User: My target is a BON domain-containing protein from Burkholderiales. What is its binding site like?

Target: MKHAAPVLALLCAVAAPHAASAQDAAAPLKQNWFDDPFFRVSAGLPGCPEPEGPFYTAEERRIQIHSRLERGTSCWLAGKCSDSNAYRYDKPLAPKVRAALEAVPGLRRGSVWVMVQRRWVYLQGCVPSPALARQLERAARALPDVEAVVPDLMVGARGKPPYPVAGR

Starting 72-residue minibinder: MSKLEIKAEALYETIIALQVKIERHKNRKKYNENTGDNENGEIEILAIKIGILSEIVGILQAELMATLEAIQ

A model of the two together, with the target as the first chain:
Amino acid sequence: MKHAAPVLALLCAVAAPHAASAQDAAAPLKQNWFDDPFFRVSAGLPGCPEPEGPFYTAEERRIQIHSRLERGTSCWLAGKCSDSNAYRYDKPLAPKVRAALEAVPGLRRGSVWVMVQRRWVYLQGCVPSPALARQLERAARALPDVEAVVPDLMVGARGKPPYPVAGR
Amino acid sequence: MSKLEIKAEALYETIIALQVKIERHKNRKKYNENTGDNENGEIEILAIKIGILSEIVGILQAELMATLEAIQ
Repeated sequence: MKHAAPVLALLCAVAAPHAASAQDAAAPLKQNWFDDPFFRVSAGLPGCPEPEGPFYTAEERRIQIHSRLERGTSCWLAGKCSDSNAYRYDKPLAPKVRAALEAVPGLRRGSVWVMVQRRWVYLQGCVPSPALARQLERAARALPDVEAVVPDLMVGARGKPPYPVAGR
Repeated sequence: MSKLEIKAEALYETIIALQVKIERHKNRKKYNENTGDNENGEIEILAIKIGILSEIVGILQAELMATLEAIQ
């Protein structure tokens, strides 16, 4: 498919030059540069590590801009999206994901975070059982605008989390 | 929906499922210093599978476009 080259040139025209040439003097700070939805839906398992979420250093941001152009157009190129930037679906999708998860019995017994990027839903955190993880995954996957669910949930709050942890 | 469209849709869904598996391995690799080589091996196998399926999708899509052009 040869659509991407003209669309990528168009996307470059949308990207404003940033005055973010600031040097990180000490430890590099991470920010949610793209304002991707990231929120917690339950806090029932103490000690569950908080996910890193969509927070990047200034250096990582430059890499993310490139990958977001490639990832964001795939839905449109496949004929699945009317918008050539799939990340634009994320903000209106986020409250629907929250509502779908909140309707799952037993959600409050887990400690679960959600990240939404280009119509992919990342479920991260801890659940008391594998059954709850499957229920949460099914609930998110049932939403029409969700292309994929990445179920990075751990049973219990001990051991190595299957997701990137904040502050590490 | 034509047979070609059904086949292309099924392959697209399979590719997405494989990409989800790659994403999970990458997330584990980032925070598991001692098993990074194992995660890289799994990612490579999945990427090869995706490459093969993507080529087949391309063939099916080209056949569909040829069919649509013949109707016009």

Expert: The target offers a strand surface around W120, Y122 and V150, charged residues including E52, R71, K80, E147 and D152, and a proline-rich loop from K160 to V165. The binder lays its first helix across them. All structures and binding changes here are computed predictions, not measurements.

User: Binder residues A47 and L64, in the second helix, make no steady target contact. Does A47S/L64F weaken binding?

Expert: No, predicted binding looks unaffected. Neither replacement engages the target, which probably explains it. The starting design remains the incumbent, the best so far and the basis for the next mutant.

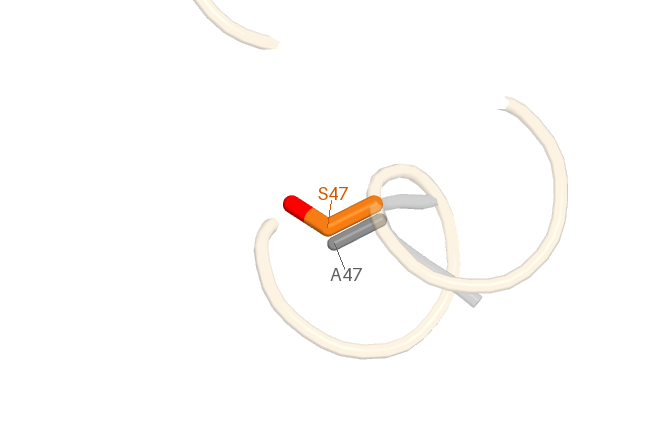
A47S, old side chain gray and new orange, with no target residue (blue in other close-ups) near enough to draw. Only one of the repeated predictions is pictured each time, with dashes for its possible hydrogen bonds; the discussion ignores those that don't recur across predictions.

User: In the first helix, E23 pairs with target R71 and contacts Y122 and V150, while N27 touches target D152 and P164. Would E23S/N27R hurt the binder's grip?

Expert: Yes, predicted binding is far weaker. No reliable pose emerges, so contacts cannot explain the loss, and neither mutation can be blamed alone.

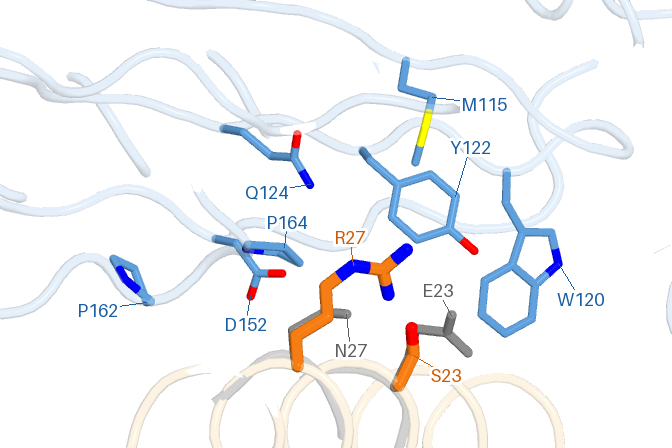
E23S/N27R laid onto the earlier pose, near target Y122, D152 and P164.

User: Binder Y31 rests against target Y163, P164, V165 and R168. Does Y31S make the binder less sticky?

Expert: No, it is predicted to be stickier, and becomes the incumbent. Serine still touches target Y163 and hydrogen-bonds to the backbone of P161. A small polar side chain may fit this loop better than a ring.

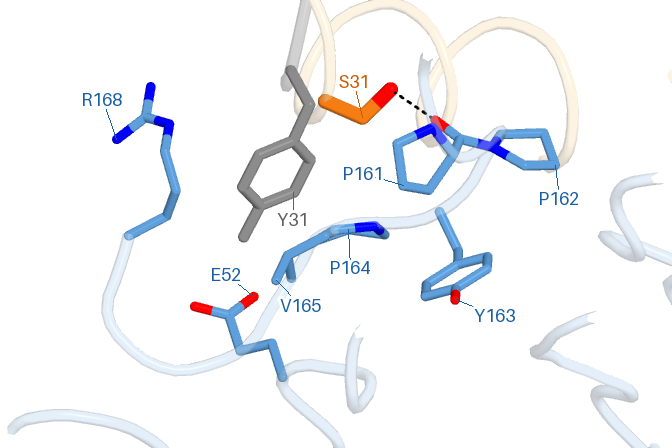
Y31S beside target P161, Y163 and P164.

User: Binder E9 forms a salt bridge with target K80, and V20 sits against target W120 and V150. Would E9Q/V20A leave binding unaffected?

Expert: No, computed binding drops sharply, with no dependable pose. Lost charge pairing or thinner hydrophobic packing could be responsible.

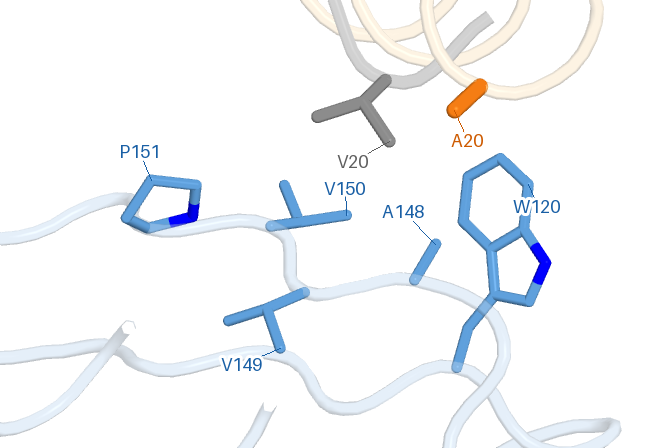
V20A laid onto the earlier pose, near target W120 and V150.

User: Binder I16 and Q19 both touch target W120, and I16 also meets target E147. Does I16Y/Q19E favour binding or disfavour it?

Expert: The prediction strongly disfavours it. The binder cannot be placed with confidence, so crowding by tyrosine or an unwelcome charge is only a guess.

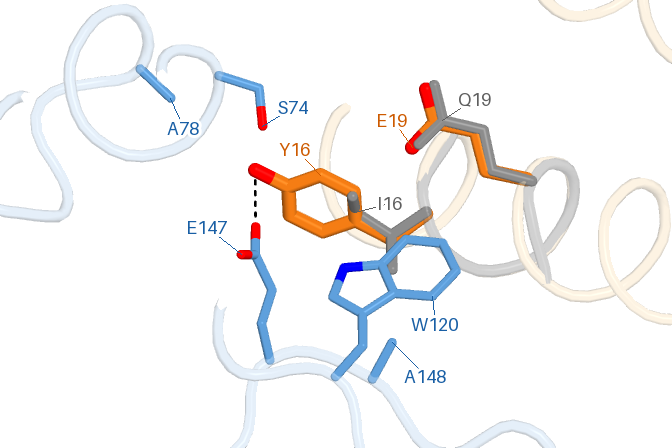
I16Y/Q19E near target W120 and E147.

User: Binder Y12 lies against target A78, K80 and E147, hydrogen-bonding to the last, and S31 holds target P161 and Y163. Is complex formation favoured or disfavoured by Y12D/S31I?

Expert: Disfavoured, by prediction. D12 pairs with target K80, and I31 packs along the loop without serine's hydrogen bond. Binder E9 loses target K80, so the new salt bridge may merely replace an old one, while packing on target W120 diminishes.

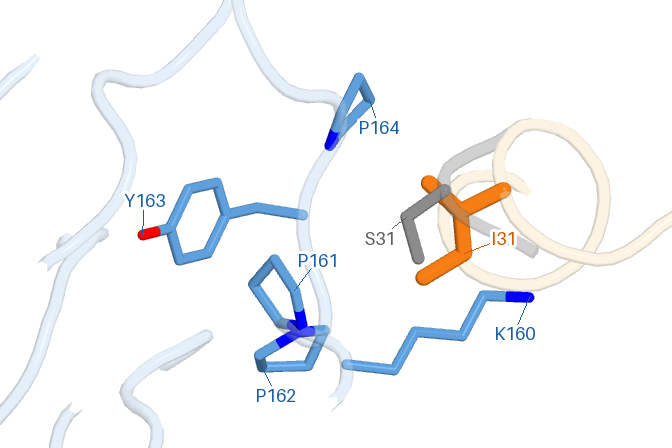
S31I beside target K160, P162, Y163 and P164.

User: The binder's K30 leans on target P164. Does K30R weaken binding?

Expert: No, modelled binding is about the same. Arginine keeps that contact and adds a salt bridge to target E52, perhaps too exposed to water to matter. The mutation is not kept.

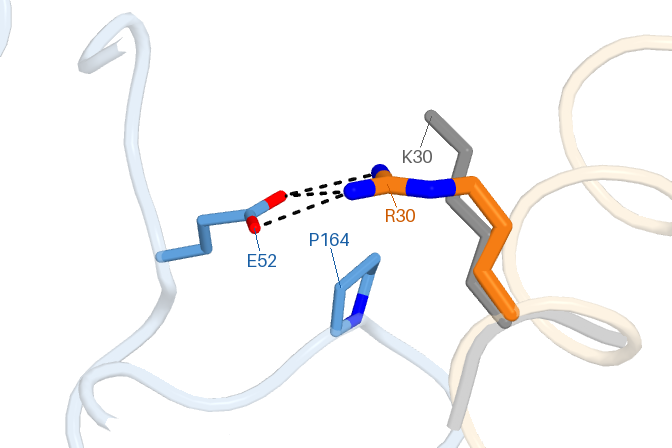
K30R with target E52 and P164.

User: Binder Y12 touches target A78, K80 and E147, and N27 hydrogen-bonds to target D152. Would Y12D/N27R hurt the grip?

Expert: Yes, it is expected to weaken greatly. D12 pairs with target K80 and R27 with target D152, but binder E9, I16 and R28 lose their respective contacts with target K80, W120 and P162. New salt bridges apparently cannot make up for what is lost.

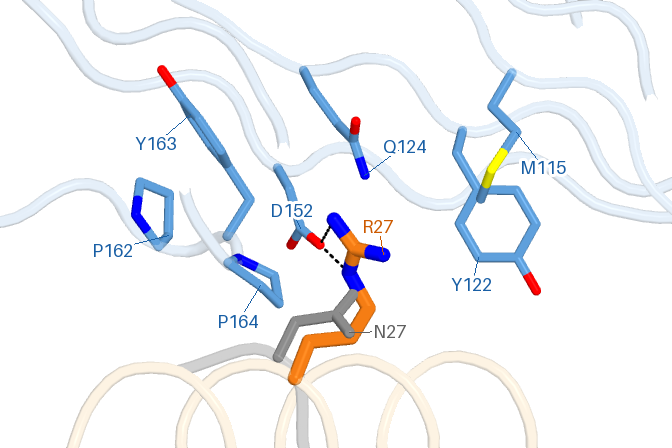
N27R among target Y122, D152 and P164.

User: Binder E9 and E23 pair with target K80 and R71, respectively. Is the E9Q/E23K mutant less sticky?

Expert: Yes, it is predicted to be less sticky. Q9 hydrogen-bonds to target K80 and K23 lies against target Y122 and V150, but both salt bridges disappear. Acids probably suit these positive partners better.

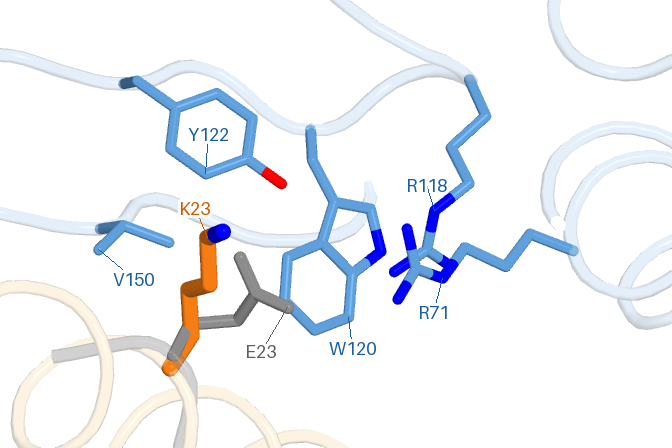
E23K near target R71, Y122 and V150.

User: Binder K30 touches target P164, while E33 has no steady partner. Is it true that K30R/E33D would leave binding unaffected?

Expert: Yes, predicted binding is essentially unchanged, and the incumbent stays. R30 again reaches target E52 with no evident benefit, and D33 remains unengaged.

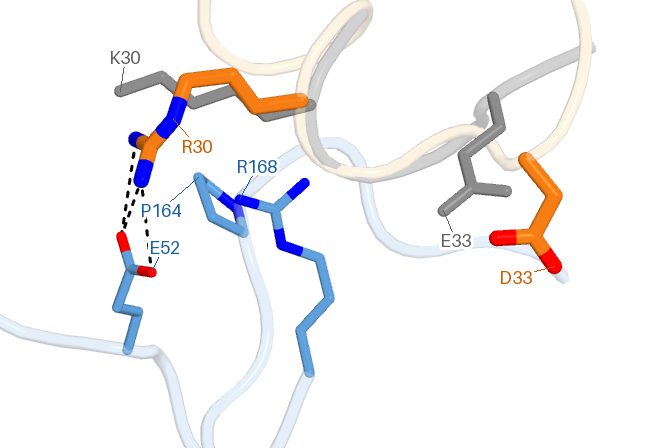
K30R/E33D with target E52, P164 and R168.

User: Binder I16 nestles against target W120 and E147. Does I16F alone favour binding or disfavour it?

Expert: It heavily disfavours predicted binding, leaving no trustworthy pose. Together with the tyrosine mutant, this suggests that an aromatic ring fits poorly here.

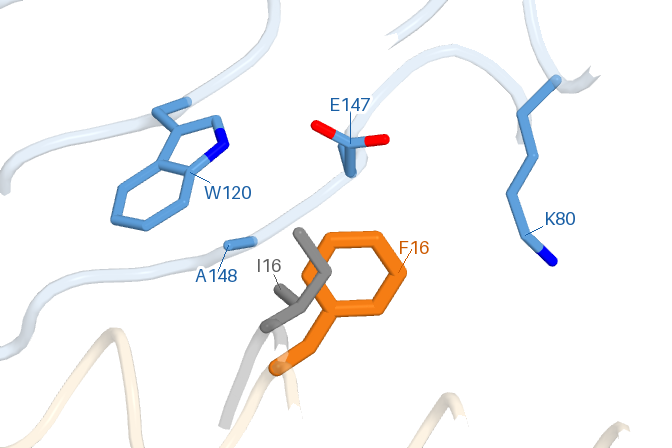
I16F near target W120, E147 and A148.

User: Binder R28 rests on target P162. Is complex formation favoured or disfavoured by R28K?

Expert: Neither, according to the prediction, so the incumbent stands. Lysine makes the same contact, plausibly through a similarly long, flexible chain.

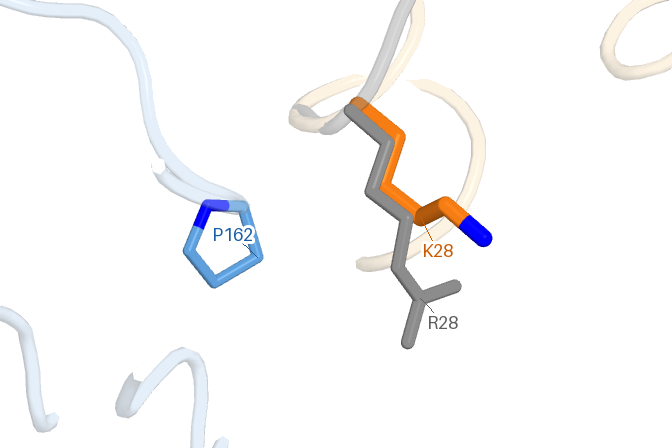
R28K beside target P162.

User: Binder R24 touches target P151, hydrogen-bonds to its backbone and pairs with target D152. Does R24V weaken binding?

Expert: No, computed binding holds steady, though the mutation is not kept. Valine retains only the packing on target P151, suggesting that arginine's polar contacts add little overall.

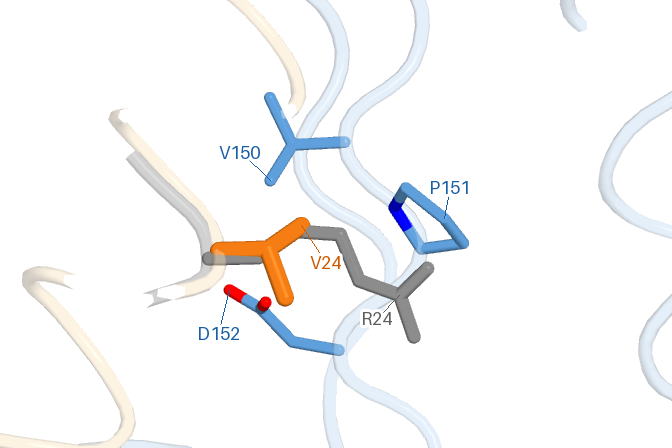
R24V with target V150, P151 and D152.

User: Binder Y12 and I16 together cover target A78, K80, W120 and E147. Would Y12K/I16H hurt the grip?

Expert: Yes, the modelled grip is much weaker. K12 finds no lasting partner and H16 only grazes target E147. Losing this packed patch is the likely cause.

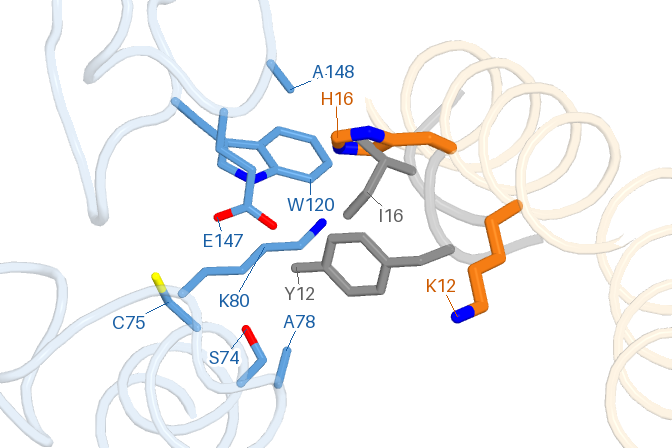
Y12K/I16H near target A78, K80, W120 and E147.

User: Binder R28 contacts target P162, and N34, late in the first helix, has no steady contact. Does R28E/N34R make the binder less sticky?

Expert: No, it is predicted to be far stickier, and becomes the incumbent, with Y31S retained. E28 only brushes target P162, while R34 pairs with target E52 despite the like charge of the target's K30 nearby. Binder D37 gains a salt bridge to target K160, L68 meets target A78, and S31 hydrogen-bonds to the backbone of target Y163, although I16 leaves target W120. A broader interface may explain the gain, but neither mutation is tested alone.

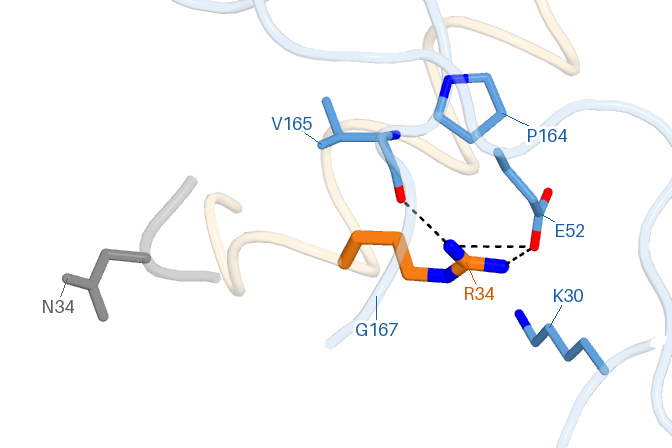
N34R near target K30 and E52, with the old binder laid onto the new pose.

User: Binder I16 now touches just target E147, and L64 skims target A78. Would I16M/L64I leave binding unaffected?

Expert: No, predicted binding falls steeply. M16 reaches target W120 and E147, I64 has no steady contact, and binder D37 loses target K160. These changes do not readily explain so large a drop.

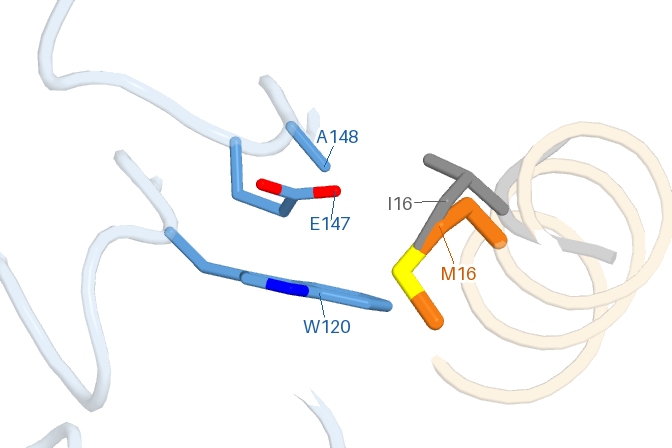
I16M beside target W120, E147 and A148.

User: Binder E23 pairs with target R71, hydrogen-bonds to Y122 and also touches W120 and V150. Does E23F favour binding or disfavour it?

Expert: It strongly disfavours computed binding. Phenylalanine lies against target Y122 and V150 but makes neither polar contact, and binder S31 loses its hydrogen bonds to the loop. Packing alone seems insufficient here.

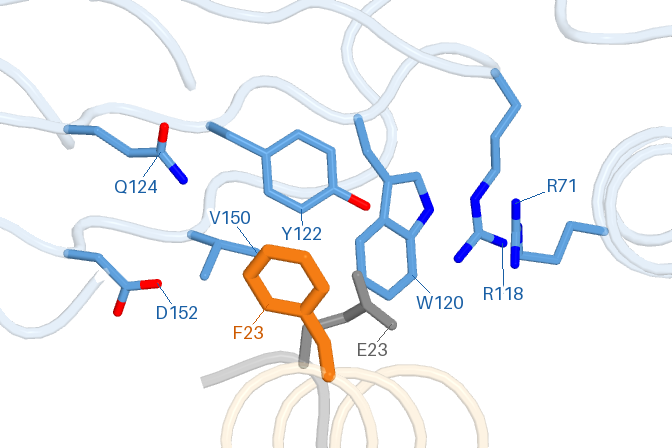
E23F among target R71, W120, Y122 and V150.

User: Which design is best overall?

Expert: Y31S/R28E/N34R, predicted to bind far better than the start, with a confidently modelled interface.

Final sequence: MSKLEIKAEALYETIIALQVKIERHKNEKKSNERTGDNENGEIEILAIKIGILSEIVGILQAELMATLEAIQ

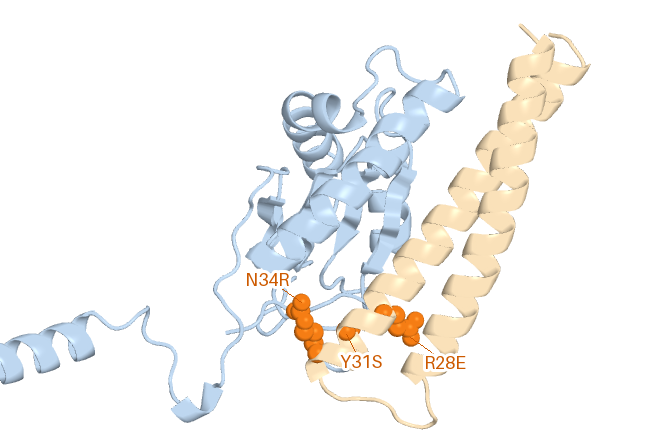
The final complex, target pale blue and binder pale orange, with side chains changed from the start as orange spheres.

User: What does this target want from a binder?

Expert: The predictions favour a helix with tyrosine at 12 against target A78, K80 and E147, isoleucine at 16, and glutamate at 23 to meet target R71 and Y122. Binder E9, Q19, V20 and N27 look worth keeping, though each is changed only alongside another mutation.

Further along, they favour a small hydrogen-bonding residue at 31 for the target's loop backbone, and the combination of glutamate at 28 with arginine at 34, the latter facing target E52. Binder positions 24 and 30 tolerate the replacements tried.

They argue against aromatic rings at 16, charged replacements at 12, arginine at 27 and removing the acid at 23, with only I16F and E23F tested singly. An extra salt bridge does not by itself assure better predicted binding, especially when existing packing is lost.